Student: The target is the Ltp-like HTH region domain-containing protein from Actinomycetes, a putative host cell surface-exposed lipoprotein.

Target sequence, possibly a single domain: MKAAVEAEAKEKAEAEEKLAAEAEAKEELESGTTSQQNARRLAENYLEYSAFPRKSLISQLKYEGFSVKDATWALDHMSVDRNAQAAASAKNYLEYTAFSQKSLTEQLIYEGFTPKQATYGVSKTGL

Starting antibody Fv, numbered sequentially along each chain: VH: EVQLLESGGGLVQPGGSLRLSCAASGLDDVKYYDTWVRQAPGKGLEWVSGITDFSGITYYADSVKGRFTISRDNSKNTLYLQMNSLRAEDTAVYYCAKRNAFLGYIDYWGQGTLVTVSS VL: DIQMTQSPSSLSASVGDRVTITCRSSQGKKNYVAWYQQKPEKAPQSLIYATRLLVSGVPSRFSGSGSGTDFTLTISNLQPEDFATYYCQQSTLFFSTFGGGTKVEIK

Folding the sequences together gives this model.
């Protein structure tokens, strides 16, 4: 009885320590290097200004000298509603010219939205 | 490494027409809109017209709308500006430029071509 | 239409000076401003994009700042090659607008 109680307590303590270590590792990964944090901050700034698809935003960060690894990390560690961005972009195009549902979807895919995101964005326009 | 080379400028009488060309070479992964910017002698920069890369949406400054037409031949990687009904106030150096599609800044400028509209 | 009001239209300065040029946008929404340098009889050259970011190869004595409607270009430790005309620029999705320009002259 005494040995079984001690074994169970040790097992719980080891499980709690493992969970704490995993939480710290996740927090460290989410903090990122200085370069990764700078890439994320810049990407967040761009998204405040413009609807900016993931693919094109990675290309912009690479053009500015960030590595593919750091740019990818930055976009993976952001909370971004890509569907809302696709919808905003689709609405902006329709303010200036007519599109079919197909051609507007193709335009958004060209810009770097995924087909799912582009389809969603166009569905919000009433076309 | 993107290079832009304008041509087609010259002297023309009021009411006349000219067609400007801009040959582009060297590209990167960044998306651009093609644009024309002009500068009258002793004056500042004035945006004239632009065209989107994929869908070919065209847009114009009010001062040239209805008289100028921007177009693009993708097989030649060449941008055009057809200028009709020219006026003395259209006299300027015309630059073609590559404008970042998402951030709106001009990344590349051509050398410019002079259009003089005079009797 | 967006209007960009740039000031001053000209200024005189000496080598080593710190100069500040301002632009005000008529649009009160989110804005990015770019800055260009132009020397006589040359095409403009890009200096700053997205309000604060230096174009590759531009000296660090150039800096940009601002938000909302008010934007500045600052040149610290002015050099002989910095005597030129400077333009701000803003764009919407399709349209672009330049400021009227600021000529920086040697005193």

Tutor: All structures and outcomes here are model predictions, so experiments might show something different.

Student: What does heavy-chain K31I do?

Tutor: The modelled interaction gets stronger, and this variant becomes the working design. In CDR-H1, lysine rests against target Y110, while isoleucine reaches both Y110 and E111. A branched hydrophobic side chain may fit this helix surface better. Contacts also shift elsewhere: heavy-chain Y108 gains a hydrogen bond to target Y63, for example, and heavy-chain Y105 loses one to Q60. The benefit may therefore not be purely local.

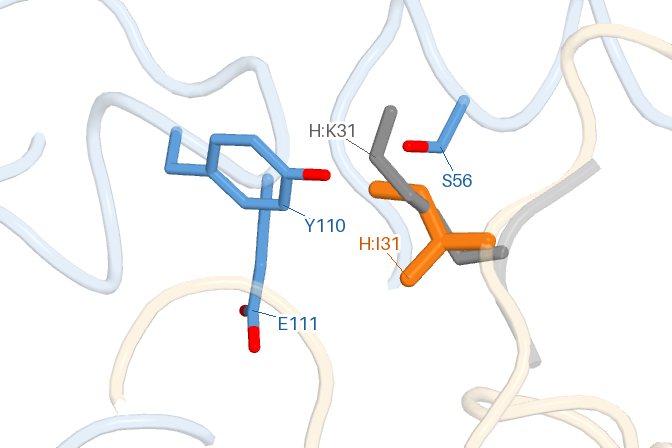
Heavy-chain K31I near target S56, Y110 and E111, with the old side chain gray, the new one orange and target residues blue. In every panel, a dashed line is a polar contact in that particular model; some don't hold up in repeat predictions, and the text doesn't count them.

Student: How about heavy-chain F54H + F102Y?

Tutor: The modelled interaction becomes much weaker, so both are dropped. In CDR-H2, F54 lies against target E106, Q107 and Y110, and the smaller, more polar histidine loses E106. In CDR-H3, Y102 keeps phenylalanine's contacts and adds hydrogen bonds to target S56 and E111. These may not repay the cost of taking a hydroxyl out of water, but either mutation could be responsible.

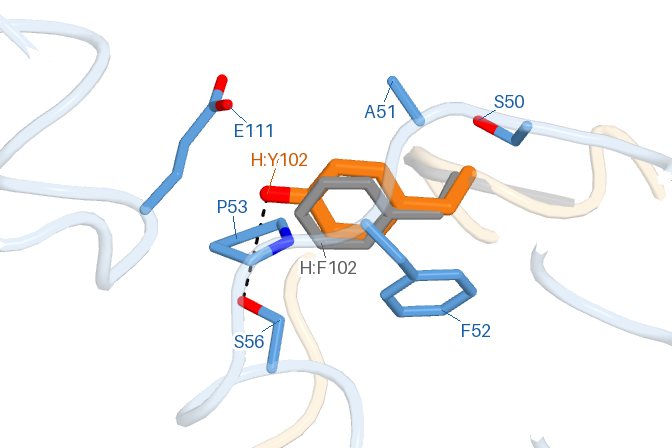
Heavy-chain F102Y among target S50, F52, P53, S56 and E111.

Student: What happens with heavy-chain D53E + G104Y?

Tutor: This pair strengthens the modelled interaction and joins the working design. Like aspartate, the longer E53 lies against target Y110 and hydrogen-bonds to it. G104 has no lasting contact, whereas tyrosine reaches from CDR-H3 to hydrogen-bond with target N92. That new reach is a plausible explanation, though neither mutation is tested alone.

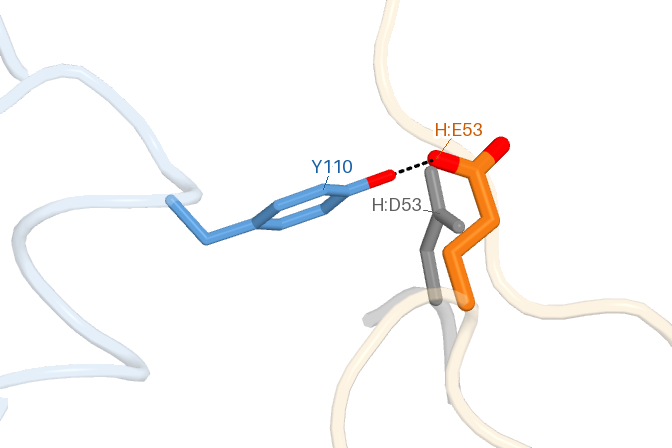
Heavy-chain D53E beside target Y110.

Student: And heavy-chain V30W + light-chain R52H?

Tutor: The modelled interaction weakens, and neither is kept. V30 sits against target Y63, but the bulky tryptophan lies along S56, S59 and Q60 instead. Neighboring heavy-chain D29 loses its hydrogen bond to target S59 and its salt bridge with K62, perhaps through crowding. In CDR-L2, histidine trades arginine's hydrogen bond to target N45 for one to target Y49, which it also leans on.

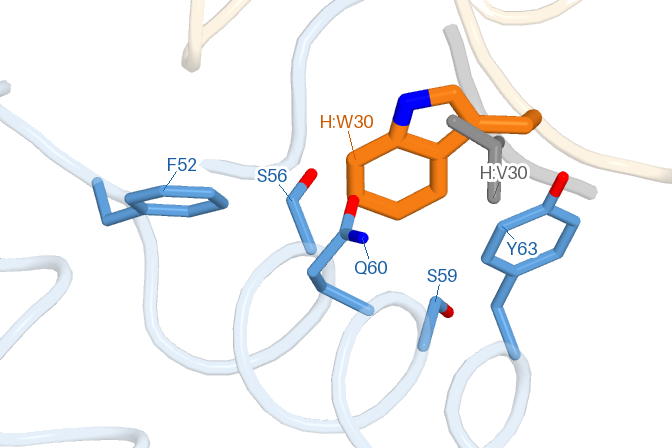
Heavy-chain V30W near target S56, S59, Q60 and Y63.

Student: What comes of heavy-chain F102L + Y105F?

Tutor: A weaker modelled interaction, so the working design stands. L102 retains the backbone hydrogen bond to target S50 and the contact with F52, but gives up P53, S56 and E111. Leucine probably cannot cover this patch as a broad aromatic ring does. Y105 only grazes target Y63 and E64, and phenylalanine there makes no consistent contact, which may also contribute.

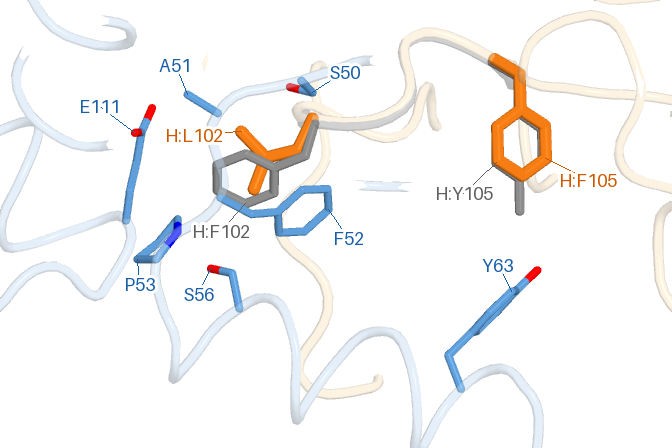
Heavy-chain F102L + Y105F with target S50, F52, P53, S56, Y63 and E111.

Student: What about light-chain R52K?

Tutor: The modelled interaction is essentially unchanged, and arginine stays. Lysine keeps the positive charge but loses the hydrogen bond to target N45, with no stable contact in its place. That bond appears to contribute little.

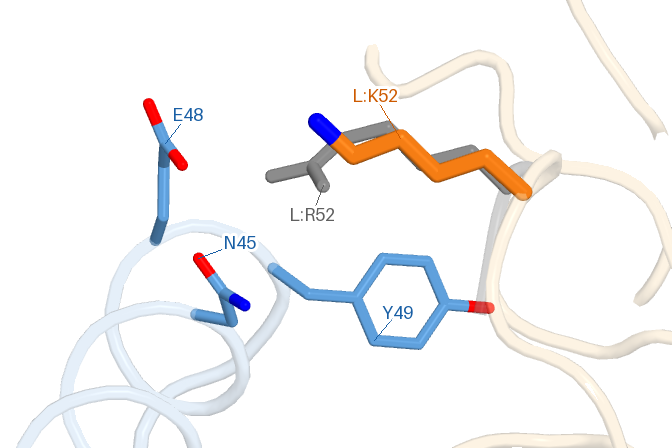
Light-chain R52K near target N45, E48 and Y49.

Student: How does heavy-chain D28E + Y32Q fare?

Tutor: It leaves the modelled interaction about level and is not adopted. Both original CDR-H1 residues just brush target Y63. The longer E28 settles against it, while Q32 has no regular contact. Either these edge positions matter little, or a gain offsets a loss.

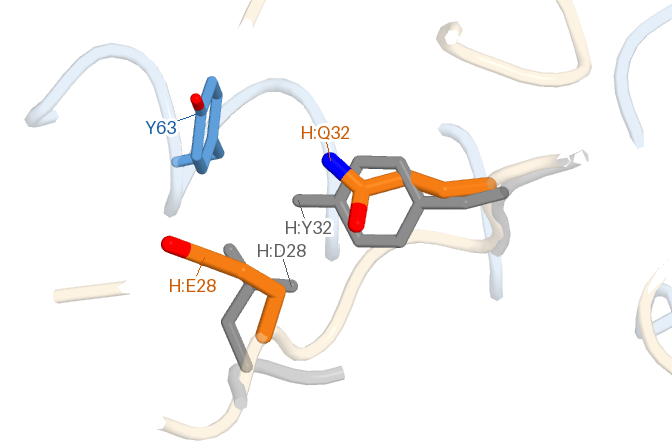
Heavy-chain D28E + Y32Q around target Y63.

Student: What is the effect of heavy-chain E53T + Y104R?

Tutor: There is no real change in the modelled interaction, so E53 and Y104 remain. The shorter threonine still hydrogen-bonds to target Y110 but no longer packs against it. Arginine only skims target N92, losing tyrosine's hydrogen bond. So that bond seems dispensable, which cautions against crediting it with the earlier gain.

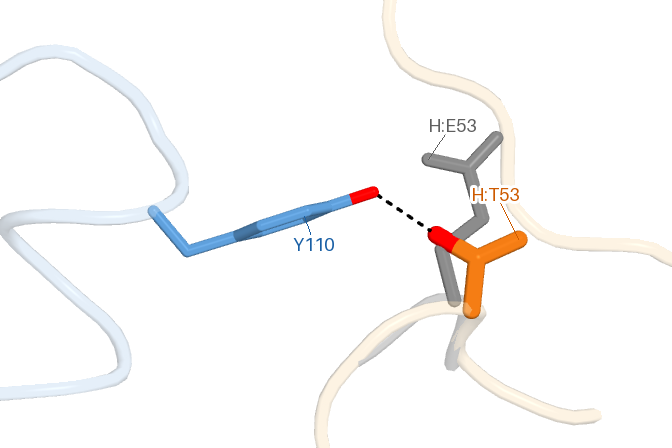
Heavy-chain E53T beside target Y110.

Student: And heavy-chain F54Y + F102Y?

Tutor: Here the modelled interaction is weaker, and the pair is set aside. Y54 preserves the contacts with target E106, Q107 and Y110, and Y102 again adds hydrogen bonds to S56 and E111. The loss is smaller than with F54H + F102Y, suggesting that tyrosine suits position 54 better than histidine, although the working design has changed in between. F102Y is the common suspect, but it is never isolated.

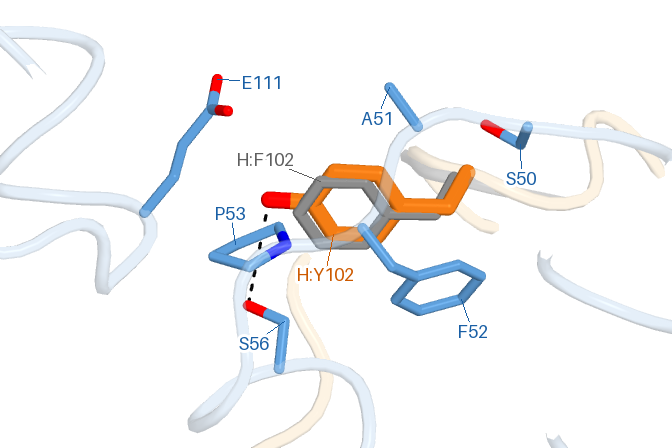
Heavy-chain F102Y with target S50, F52, P53, S56 and E111.

Student: What does light-chain Y49D + L53I give?

Tutor: The modelled interaction loses strength, so neither carries forward. Light-chain Y49, a framework residue, rests on target Y46 and hydrogen-bonds to Y46 and E64. Aspartate forfeits all of this and puts a negative charge near E64, where repulsion is likely. In CDR-L2, I53 keeps leucine's contact with target Y46 and adds L42 and N45, so the aspartate is the likelier cause.

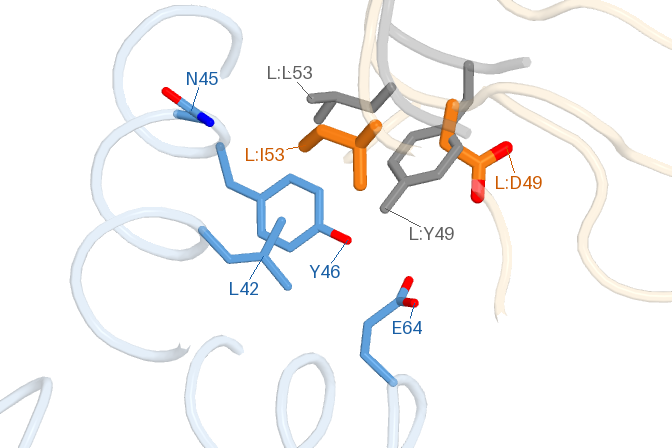
Light-chain Y49D + L53I near target L42, N45, Y46 and E64.

Student: How about heavy-chain L103H?

Tutor: That makes the modelled interaction far weaker, and leucine stays. Both residues nestle against target Y46, F52 and Q60, and histidine even adds a hydrogen bond to Q60. The contacts alone do not explain the drop. My inference is that this largely aromatic pocket prefers a nonpolar occupant, and burying a polar ring costs more than the bond returns.

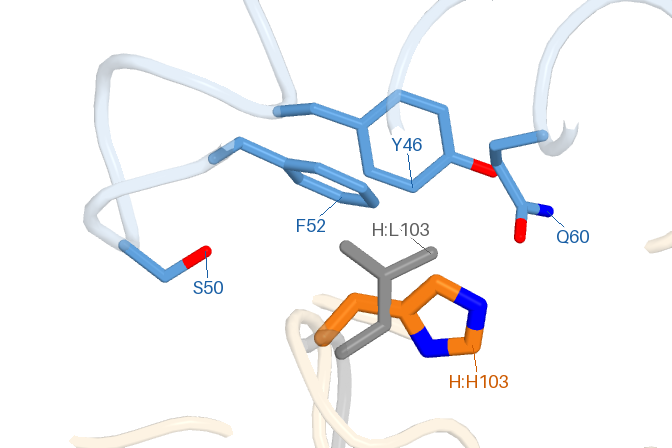
Heavy-chain L103H among target Y46, S50, F52 and Q60.

Student: What happens with heavy-chain S55G?

Tutor: The modelled interaction holds about steady, and serine is retained. Glycine removes the hydroxyl that hydrogen-bonds to target Q107 and makes no persistent contact itself. Water may satisfy that glutamine about as well as serine does.

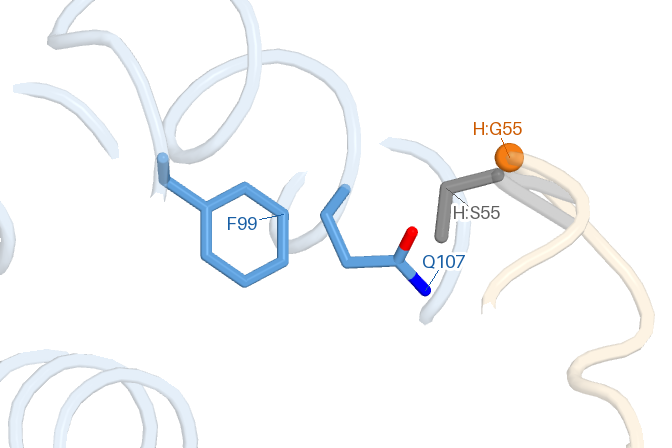
Heavy-chain S55G near target F99 and Q107.

Student: And heavy-chain L103V + light-chain Y32F?

Tutor: The result is a weaker modelled interaction, so both are left out. The shorter valine keeps target Y46 but loses F52 and Q60, instead touching target Y49 and forming a backbone hydrogen bond to it. In CDR-L1, F32 lies against target Y49 just as tyrosine does. Underfilling of the pocket at 103 seems the better explanation, though the pair and some shifts elsewhere leave that uncertain.

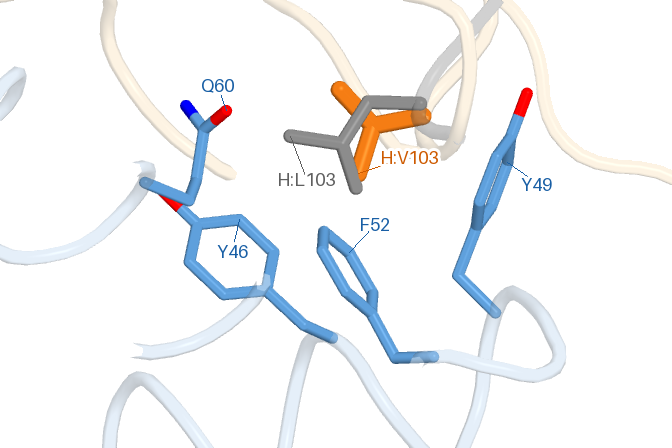
Heavy-chain L103V among target Y46, Y49, F52 and Q60.

Student: What about heavy-chain A101L + D107A?

Tutor: The modelled interaction grows stronger, and both enter the working design. A101 has no sustained contact, while leucine extends from CDR-H3 to target E111, presumably against the nonpolar part of its side chain. Position 107 only grazes target Y63 as either residue. Added packing could explain the gain, as could removing a charge, and it comes despite heavy-chain Y33 losing its hydrogen bond to target Y93.

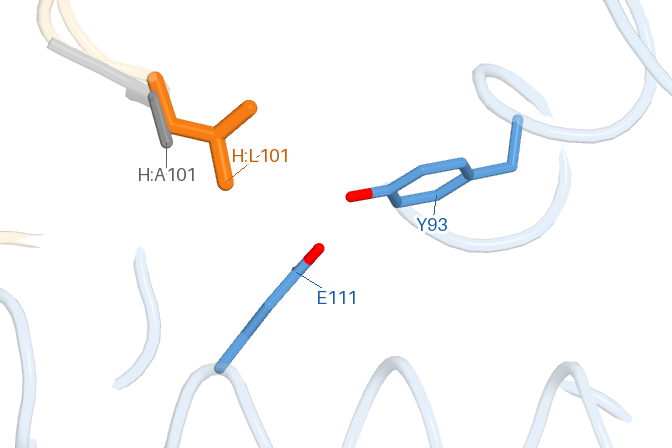
Heavy-chain A101L near target Y93 and E111.

Student: Which design is best overall?

Tutor: The one carrying heavy-chain K31I + D53E + A101L + G104Y + D107A, with the light chain unchanged. Its modelled interaction is far stronger than the starting design's, and its interface is predicted with confidence.

Final sequence: VH: EVQLLESGGGLVQPGGSLRLSCAASGLDDVIYYDTWVRQAPGKGLEWVSGITEFSGITYYADSVKGRFTISRDNSKNTLYLQMNSLRAEDTAVYYCAKRNLFLYYIAYWGQGTLVTVSS VL: DIQMTQSPSSLSASVGDRVTITCRSSQGKKNYVAWYQQKPEKAPQSLIYATRLLVSGVPSRFSGSGSGTDFTLTISNLQPEDFATYYCQQSTLFFSTFGGGTKVEIK

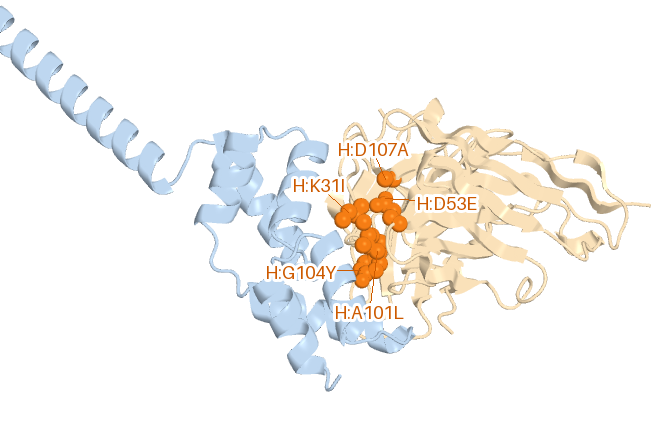
The whole final complex, with the target pale blue, the binder pale orange and side chains that differ from the start as orange spheres.

Student: So what does this target want from a binder?

Tutor: The predictions favor a nonpolar CDR-H3 core, with heavy-chain L103 against target Y46, F52 and Q60, and heavy-chain F102 across F52, P53, S56 and E111. Along the target helix from E106 to E111, they favor hydrophobic side chains at heavy-chain 31, 54 and 101. Light-chain Y49 supplies an aromatic ring against target Y46. Light-chain L93 and F94 cover target Y93 and Y96, though neither is varied.

Heavy-chain 53, 55 and 104 and light-chain 52 appear more tolerant. The clearest thing to avoid is histidine at heavy-chain 103. Paired mutations also argue, less firmly, against shrinking heavy-chain 102 or 103, adding polarity at heavy-chain 54 or 102, placing bulk at heavy-chain 30, or putting an acid near target E64. In these predictions, extra hydrogen bonds are a poor substitute for well-fitted nonpolar contact.